Interviewer: The target is IbpA, an HSP20 family chaperone from Halarchaeum: MSDLVTYGEAASRAVLKRVGRAMSRVQERTPLAVDVLESDDEYLLVFDAPGVETRDVEVTAEDGGVTVHIDRYREYRDGFRTLLAGRGLALDGHADLPADAAVSDPDTRAELRDDGTLHVYVPKGDAVAIE

The starting binder is a nanobody: QVQLVESGGGLVQAGGSLRLSCAASGYTGSIDVMGWFRQAPGKEREGVAAMYLDSGLKLYADSVKGRFTISRDKGKNTVYLQMDSLKPEDTATYYCAAGRRLTLSTDWDHWGQGTQVTVSS

Folding the sequences together gives this model.
């Protein structure tokens, strides 16, 4: 009697582990959602950065775009063990600016907001004088 | 005032590695970010990598992504730039900077005197 219950519990937990791995992989393969906004002076990219601490976030300013990488971890929670690890740990995002954008890549700046969004500001460049 | 001292520069062959360090001293309570900039002869100073010291958020230039890594000592105002897969194009004077906002622009409050990195082919 107890052996059958223990076997059923082990089988159920094995299924949860496999489901967790599948969920995590799907999230890691899904690019972070991003909005691209424009003002007179700059572009603003707003990436989803769910449930992260800022130390986990890397931003790269590229020609005509921005790439974001997040390396987060599962915090140990005393008194609990993991049955399903479904949250992705390595997350990526990318946004291109409009193809005709004149930008100043050295002036790019970034901040992580309290609402879990990453703001990347890309100021517009001055027009290069053609003499 | 805040003083920044860079070290670790030198001559290295292409494909090689160097590790730069920058120690901040003096009144450091106003420093939120530290970063690395570089200036090659005849060019404008450009941002390379920067990070918030407390939160660890990092910002990289595209030209160094995947090759350079900014990091810090926990509990100290010291940052490092690990430079791997160096190219002759990385030859420049490298400057440490400290300030309050994470940006690759040169709008930073404090600057070091620079350390020379030369990458030969």
């Amino acid at each position: 009697m107890s052996d059958l219950v223990t076997y059923g519990e082990a089988a159920s937990r094995a299924v949860l582990k496999r489901v967790g791995r599948a969920m995590s992989r799907v999230q890691e393969r899904t690019p972070l959602a991003v909005d691209v906004l424009e003002s007179d002076d700059e572009y603003l990219l707003v990436f989803d950065a769910p449930g992260v601490e800022t130390r986990d976030v890397e931003v790269t300013a590229e020609d005509g775009g921005v790439t974001v990488h997040i390396d987060r971890y599962r915090e140990y929670r005393d008194g609990f063990r993991t049955l399903l690890a479904g949250r992705g740990l390595a997350l990526d995002g990318h946004a291109d600016l409009p193809a005709d954008a004149a930008v100043s890549d050295p002036d790019t700046r970034a901040e992580l907001r309290d609402d879990g969004t990453l703001h990347v500001y890309v100021p517009k460049g001055d027009a290069v004088a053609i003499e | 005032q805040v003083q920044l001292v860079e070290s670790g520069g030198g001559l290295v062959q292409a494909g090689g590695s160097l590790r730069l360090s920058c120690a901040a001293s003096g009144y450091t309570g106003s420093i939120d970010v530290m970063g690395w900039f570089r200036q090659a002869p005849g060019k404008e100073r450009e941002g390379v990598a920067a990070m918030y010291l407390d939160s660890g958020l990092k910002l990289y230039a595209d030209s160094v992504k995947g090759r350079f890594t900014i990091s810090r000592d926990k509990g100290k105002n010291t940052v490092y730039l690990q430079m791997d897969s160096l190219k002759p194009e990385d030859t420049a004077t490298y400057y440490c900077a400290a300030g309050r906002r994470l940006t690759l622009s040169t709008d930073w409050d404090h600057w070091g005197q620079g350390t020379q990195v030369t990458v030969s082919s």

Where do they meet?

Designer: Numbering each chain sequentially, the site includes target strands Arg55 to Glu62 and Arg109 to Leu112, plus the loop at Pro106 to Thr108. The binder's CDR2 and adjoining framework lie along the first strand. Every structure and effect here comes from prediction, with nothing measured.

Interviewer: In the first trial, is serine 105 to asparagine, in CDR3, a predicted gain of affinity?

Designer: No, predicted affinity drops sharply. Ser105 only grazes target Pro106, yet asparagine leaves no reliable binding arrangement. So faint a contact doesn't explain the loss.

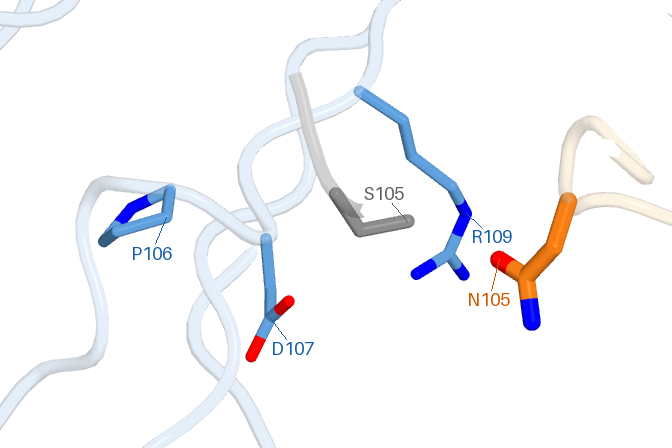
Serine 105 to asparagine, overlaid on the earlier pose near target Pro106, Asp107 and Arg109, with the old side chain gray, the new orange and the target blue. Dashes in these pictures mark polar contacts in a single prediction; some don't hold up in repeat predictions, and the text doesn't count them.

Interviewer: Would glycine 56 to aspartate, in CDR2, be an upgrade?

Designer: No, it's predicted to be a wash. Gly56 brushes target Thr54, Arg55 and Val57. Aspartate finds no lasting partner, and the binder shifts position. We keep the starting design.

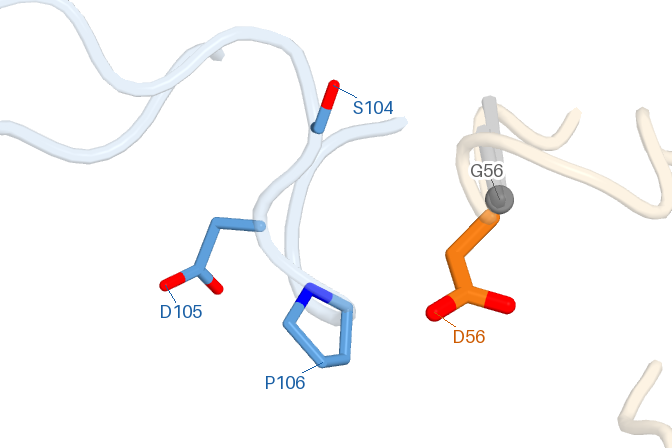
Glycine 56 to aspartate, with the old binder overlaid on the new pose, near target Ser104, Asp105 and Pro106.

Interviewer: Consider leucine 57 to phenylalanine, also in CDR2. Does it raise, lower or preserve predicted binding?

Designer: It lowers it greatly. Leu57 rests against target Val57 and Ala110, whereas the variant can't be placed convincingly. A rigid ring may fit poorly between those strands.

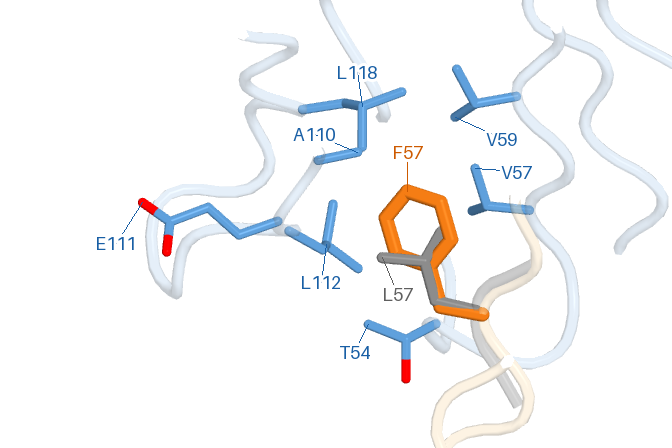
Leucine 57 to phenylalanine, overlaid on the earlier pose near target Val57, Ala110 and Leu112.

Interviewer: Summarise the effect of two CDR2 mutations, serine 55 to lysine and glycine 56 to arginine.

Designer: Greatly enhanced predicted binding, so this becomes the working design. Lys55 gives up serine's contact and backbone hydrogen bond with target Thr54, and just reaches target Leu112. Where glycine only skimmed the surface, Arg56 lies against target Thr54, Arg55 and Asp56, forms a salt bridge with that aspartate, and pairs backbones with target Val57.

Binder Leu57 also gains target Leu112 and Leu118, though binder Arg101 approaches the similarly charged target Arg109. Charge pairing and fuller hydrophobic burial plausibly help, but neither mutation can be credited alone.

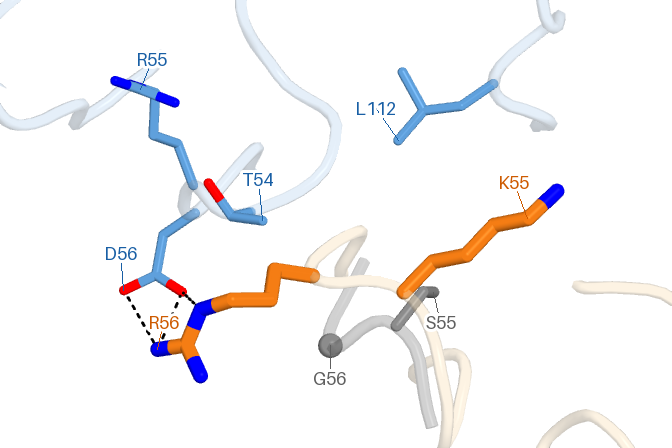
Serine 55 to lysine and glycine 56 to arginine, with target Thr54, Arg55, Asp56 and Leu112.

Interviewer: Is the binder worse than the working design after leucine 57 to valine?

Designer: Yes, it's predicted to bind worse. Leucine contacts target Val57, Ala110, Glu111, Leu112 and Leu118, and valine retains only Val57 and Leu112. The shorter side chain probably underfills this patch, despite a new hydrogen bond from binder Tyr52 to the backbone of target Ala110.

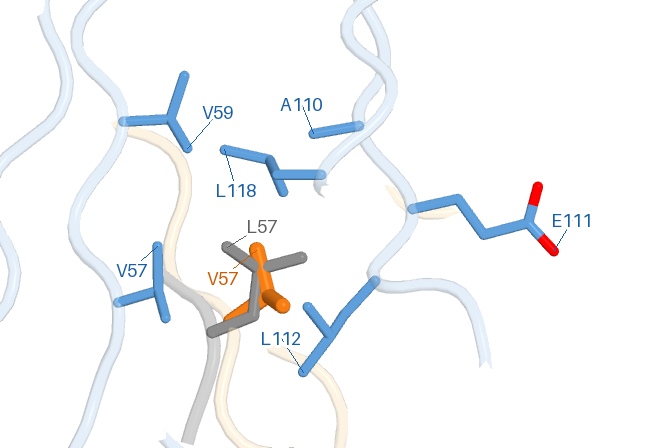
Leucine 57 to valine, with target Val57, Ala110, Leu112 and Leu118.

Interviewer: What verdict would you give threonine 103 to tyrosine, in CDR3?

Designer: Strongly unfavourable for predicted binding. Thr103 hydrogen-bonds to the backbone of target Thr108 and leans on target Arg109. With tyrosine, no credible complex emerges, perhaps because the ring is awkward so near the target's backbone.

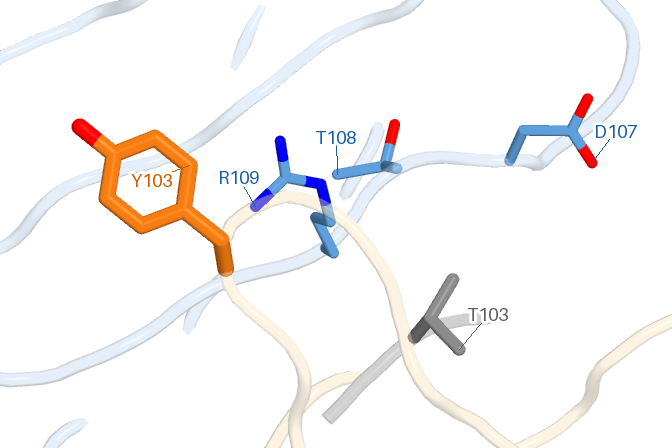
Threonine 103 to tyrosine, overlaid on the earlier pose near target Asp107, Thr108 and Arg109.

Interviewer: Does leucine 59 to proline, in CDR2, with threonine 103 to serine gain affinity?

Designer: No, predicted affinity falls steeply, and the placement becomes uncertain. Leu59 normally covers target Val59 and Thr108, and proline could distort its strand. Serine keeps threonine's hydroxyl but lacks the methyl, which might support contact with target Arg109. Either mutation could be responsible.

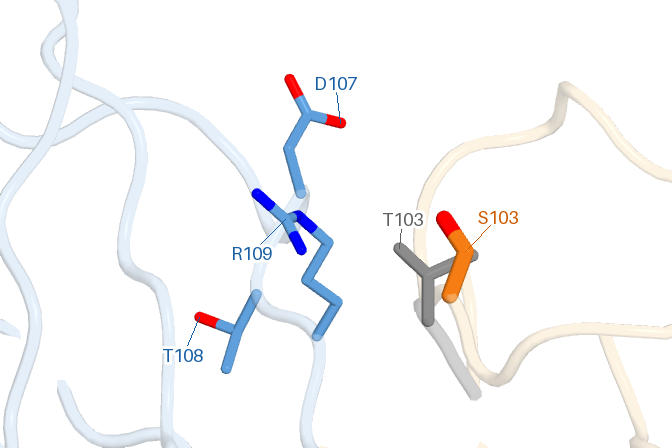
Threonine 103 to serine, overlaid on the earlier pose near target Asp107, Thr108 and Arg109.

Interviewer: Suppose someone swaps serine 105 to asparagine again, now in the working design. An upgrade?

Designer: No, a large predicted downgrade. Here Ser105 pairs backbones with target Pro106 and sits against target Asp107. Asparagine keeps both interactions and adds a hydrogen bond to Asp107. The contacts don't explain the result, and they show that an extra bond needn't mean a better design.

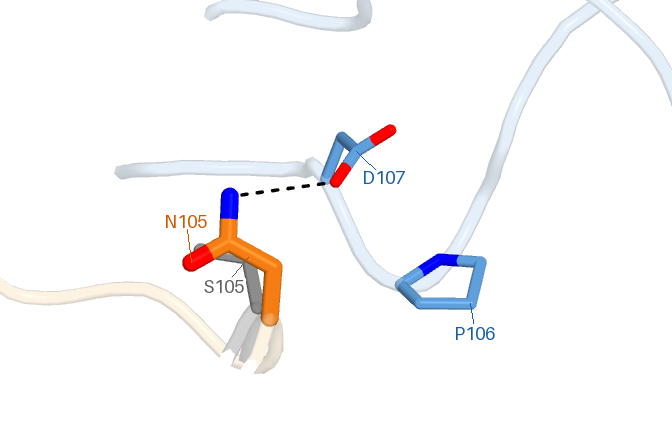
Serine 105 to asparagine, with target Pro106 and Asp107.

Interviewer: Consider serine 105 to arginine. Which way does predicted binding move?

Designer: Far down. Arginine might seem a natural partner for target Asp107, but serine's contacts there and at target Pro106 give way to an unresolved complex. Taken with asparagine, this suggests the position prefers something small.

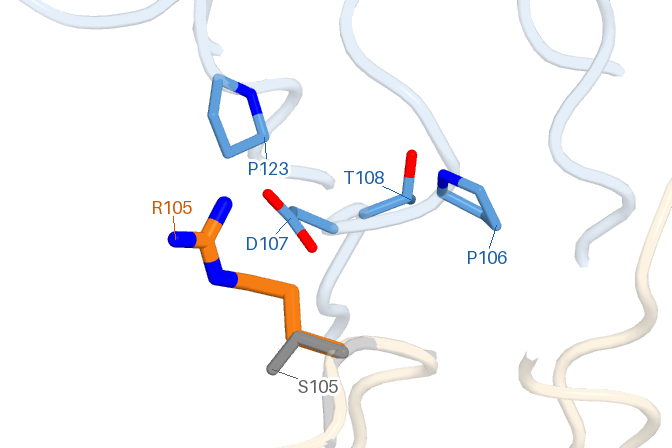
Serine 105 to arginine, overlaid on the earlier pose near target Pro106, Asp107 and Thr108.

Interviewer: Summarise the consequence of threonine 103 to histidine.

Designer: Much reduced predicted binding. Threonine's hold on target Thr108 and Arg109 has no dependable replacement, as the binder's position is unclear. Histidine can form hydrogen bonds, but like tyrosine it brings a ring that may not fit.

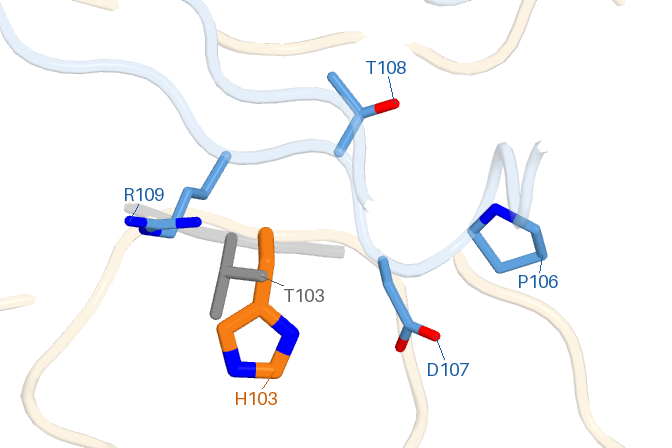
Threonine 103 to histidine, overlaid on the earlier pose near target Pro106 through Arg109.

Interviewer: Is the binder worse after leucine 104 to proline, in CDR3?

Designer: Yes, far worse in the prediction. Leu104 lies on target Pro106 and pairs backbones with target Thr108, while the variant has no trustworthy docking. Proline lacks an amide hydrogen and restricts the backbone, which could break that pairing.

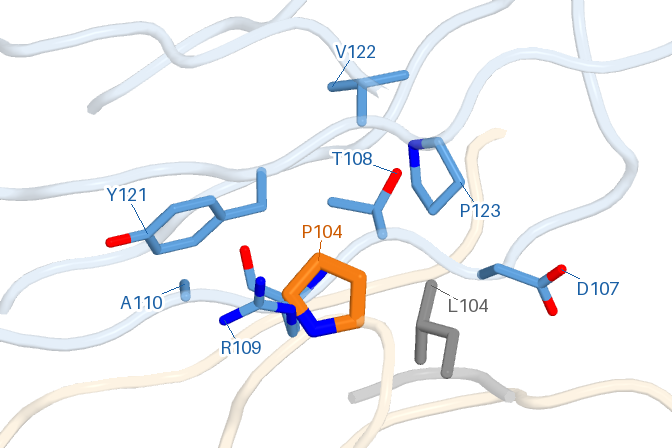
Leucine 104 to proline, overlaid on the earlier pose near target Asp107, Thr108 and Arg109.

Interviewer: Your verdict on leucine 57 to phenylalanine with leucine 59 to phenylalanine?

Designer: Unfavourable; predicted binding plunges. The leucines cover a largely hydrophobic stretch including target Val57, Val59 and Leu112, and with the rings no convincing fit appears. Phenylalanine at 57 already fares badly alone in the starting design, so this says little about position 59.

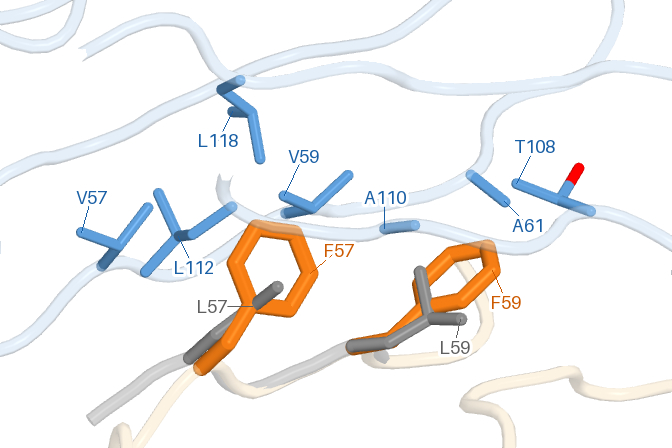
Leucines 57 and 59 to phenylalanine, overlaid on the earlier pose near target Val57, Val59, Thr108 and Leu112.

Interviewer: Is tyrosine 52 to glutamate, in CDR2, a gain-of-affinity mutation?

Designer: Yes, predicted affinity improves, and this becomes the working design. Tyrosine glances off target Ala110 and Glu111, while glutamate only brushes target Leu112. Shedding a bulky ring may let the neighbours settle, but these light contacts don't establish a cause.

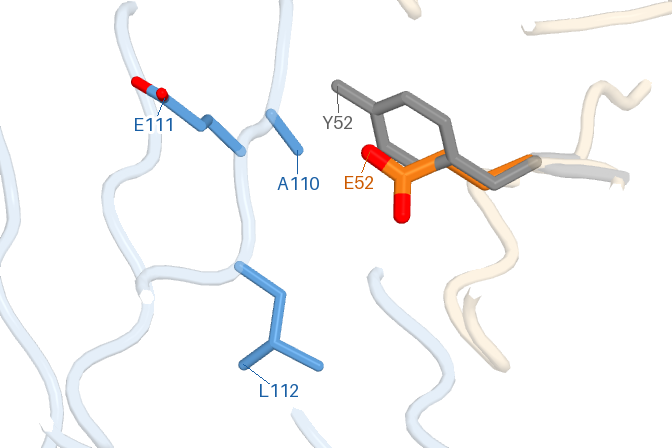
Tyrosine 52 to glutamate, with target Ala110, Glu111 and Leu112.

Interviewer: Would threonine 103 to glutamine be an upgrade?

Designer: No, predicted binding stays about level, and we keep threonine. It now hydrogen-bonds to the backbone at target Asp107 and Thr108. Glutamine loses those bonds but stays against target Arg109. So the bonds seem dispensable here, and a flexible chain may fit where rings struggle.

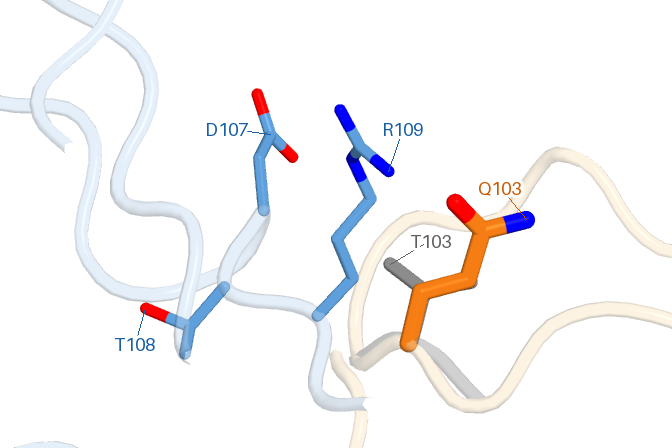
Threonine 103 to glutamine, with target Asp107, Thr108 and Arg109.

Interviewer: Consider leucine 57 to phenylalanine with leucine 104 to arginine. Is predicted binding raised, lowered or preserved?

Designer: Lowered drastically, with no well-defined complex. The mutations replace both the leucine nestled by target Val57 and Leu118 and the one against target Pro106. Given phenylalanine's earlier showing, we can't tell what arginine contributes.

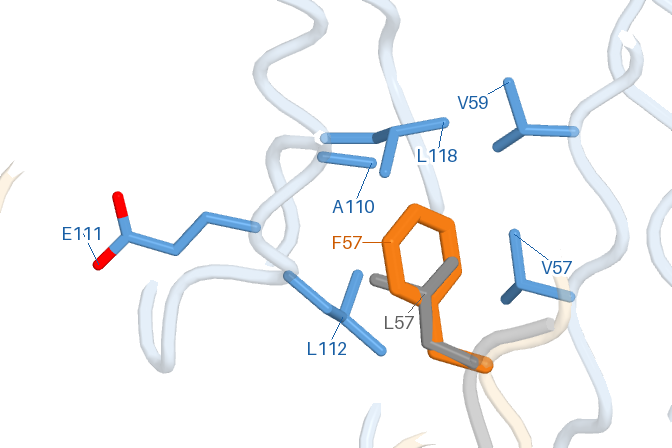
Leucine 57 to phenylalanine, overlaid on the earlier pose near target Val57, Ala110, Leu112 and Leu118.

Interviewer: Summarise the effect of leucine 102 to phenylalanine, in CDR3.

Designer: Sharply reduced predicted binding. Leu102 pairs backbones with target Ala110, and phenylalanine touches that residue without the hydrogen bond. Binder Arg101 also leaves target Arg109, which should ease repulsion but may signal a displaced loop.

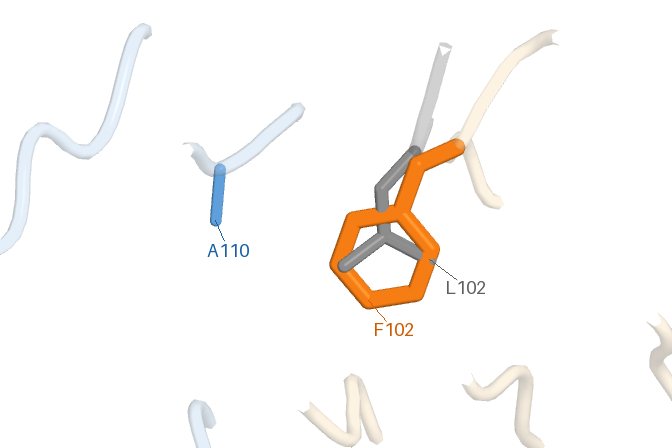
Leucine 102 to phenylalanine, with target Ala110.

Interviewer: Which design is best overall?

Designer: The one carrying tyrosine 52 to glutamate, serine 55 to lysine and glycine 56 to arginine. It's predicted to bind far better than the start, with moderate confidence in the interface: QVQLVESGGGLVQAGGSLRLSCAASGYTGSIDVMGWFRQAPGKEREGVAAMELDKRLKLYADSVKGRFTISRDKGKNTVYLQMDSLKPEDTATYYCAAGRRLTLSTDWDHWGQGTQVTVSS

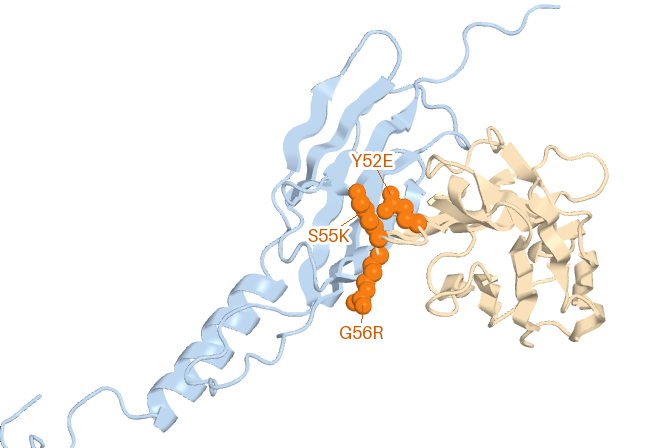
The final complex, with the target pale blue, the binder pale orange and the changed side chains as orange spheres.

Interviewer: What does this target want from a binder?

Designer: The predictions favour backbone pairing along both sides of the site. Binder residues 56, 58, 60 and 62 bond with target Val57, Val59 and Ala61, while 102, 104 and 105 bond with target Ala110, Thr108 and Pro106. Between them, leucine suits binder position 57 better than valine or phenylalanine, with Leu59 packed alongside.

They also favour positive side chains facing the target's acids. In the final model, binder Lys55 forms a salt bridge with target Asp114, Arg56 with target Asp56, and Lys65 with target Glu62. Glutamate is preferred to tyrosine at binder position 52.

In CDR3, they favour leucine at 102 and 104, threonine or glutamine at 103, and serine at 105. The changes to avoid are aromatic rings at 57, 102 or 103, proline at 104, and larger side chains at 105.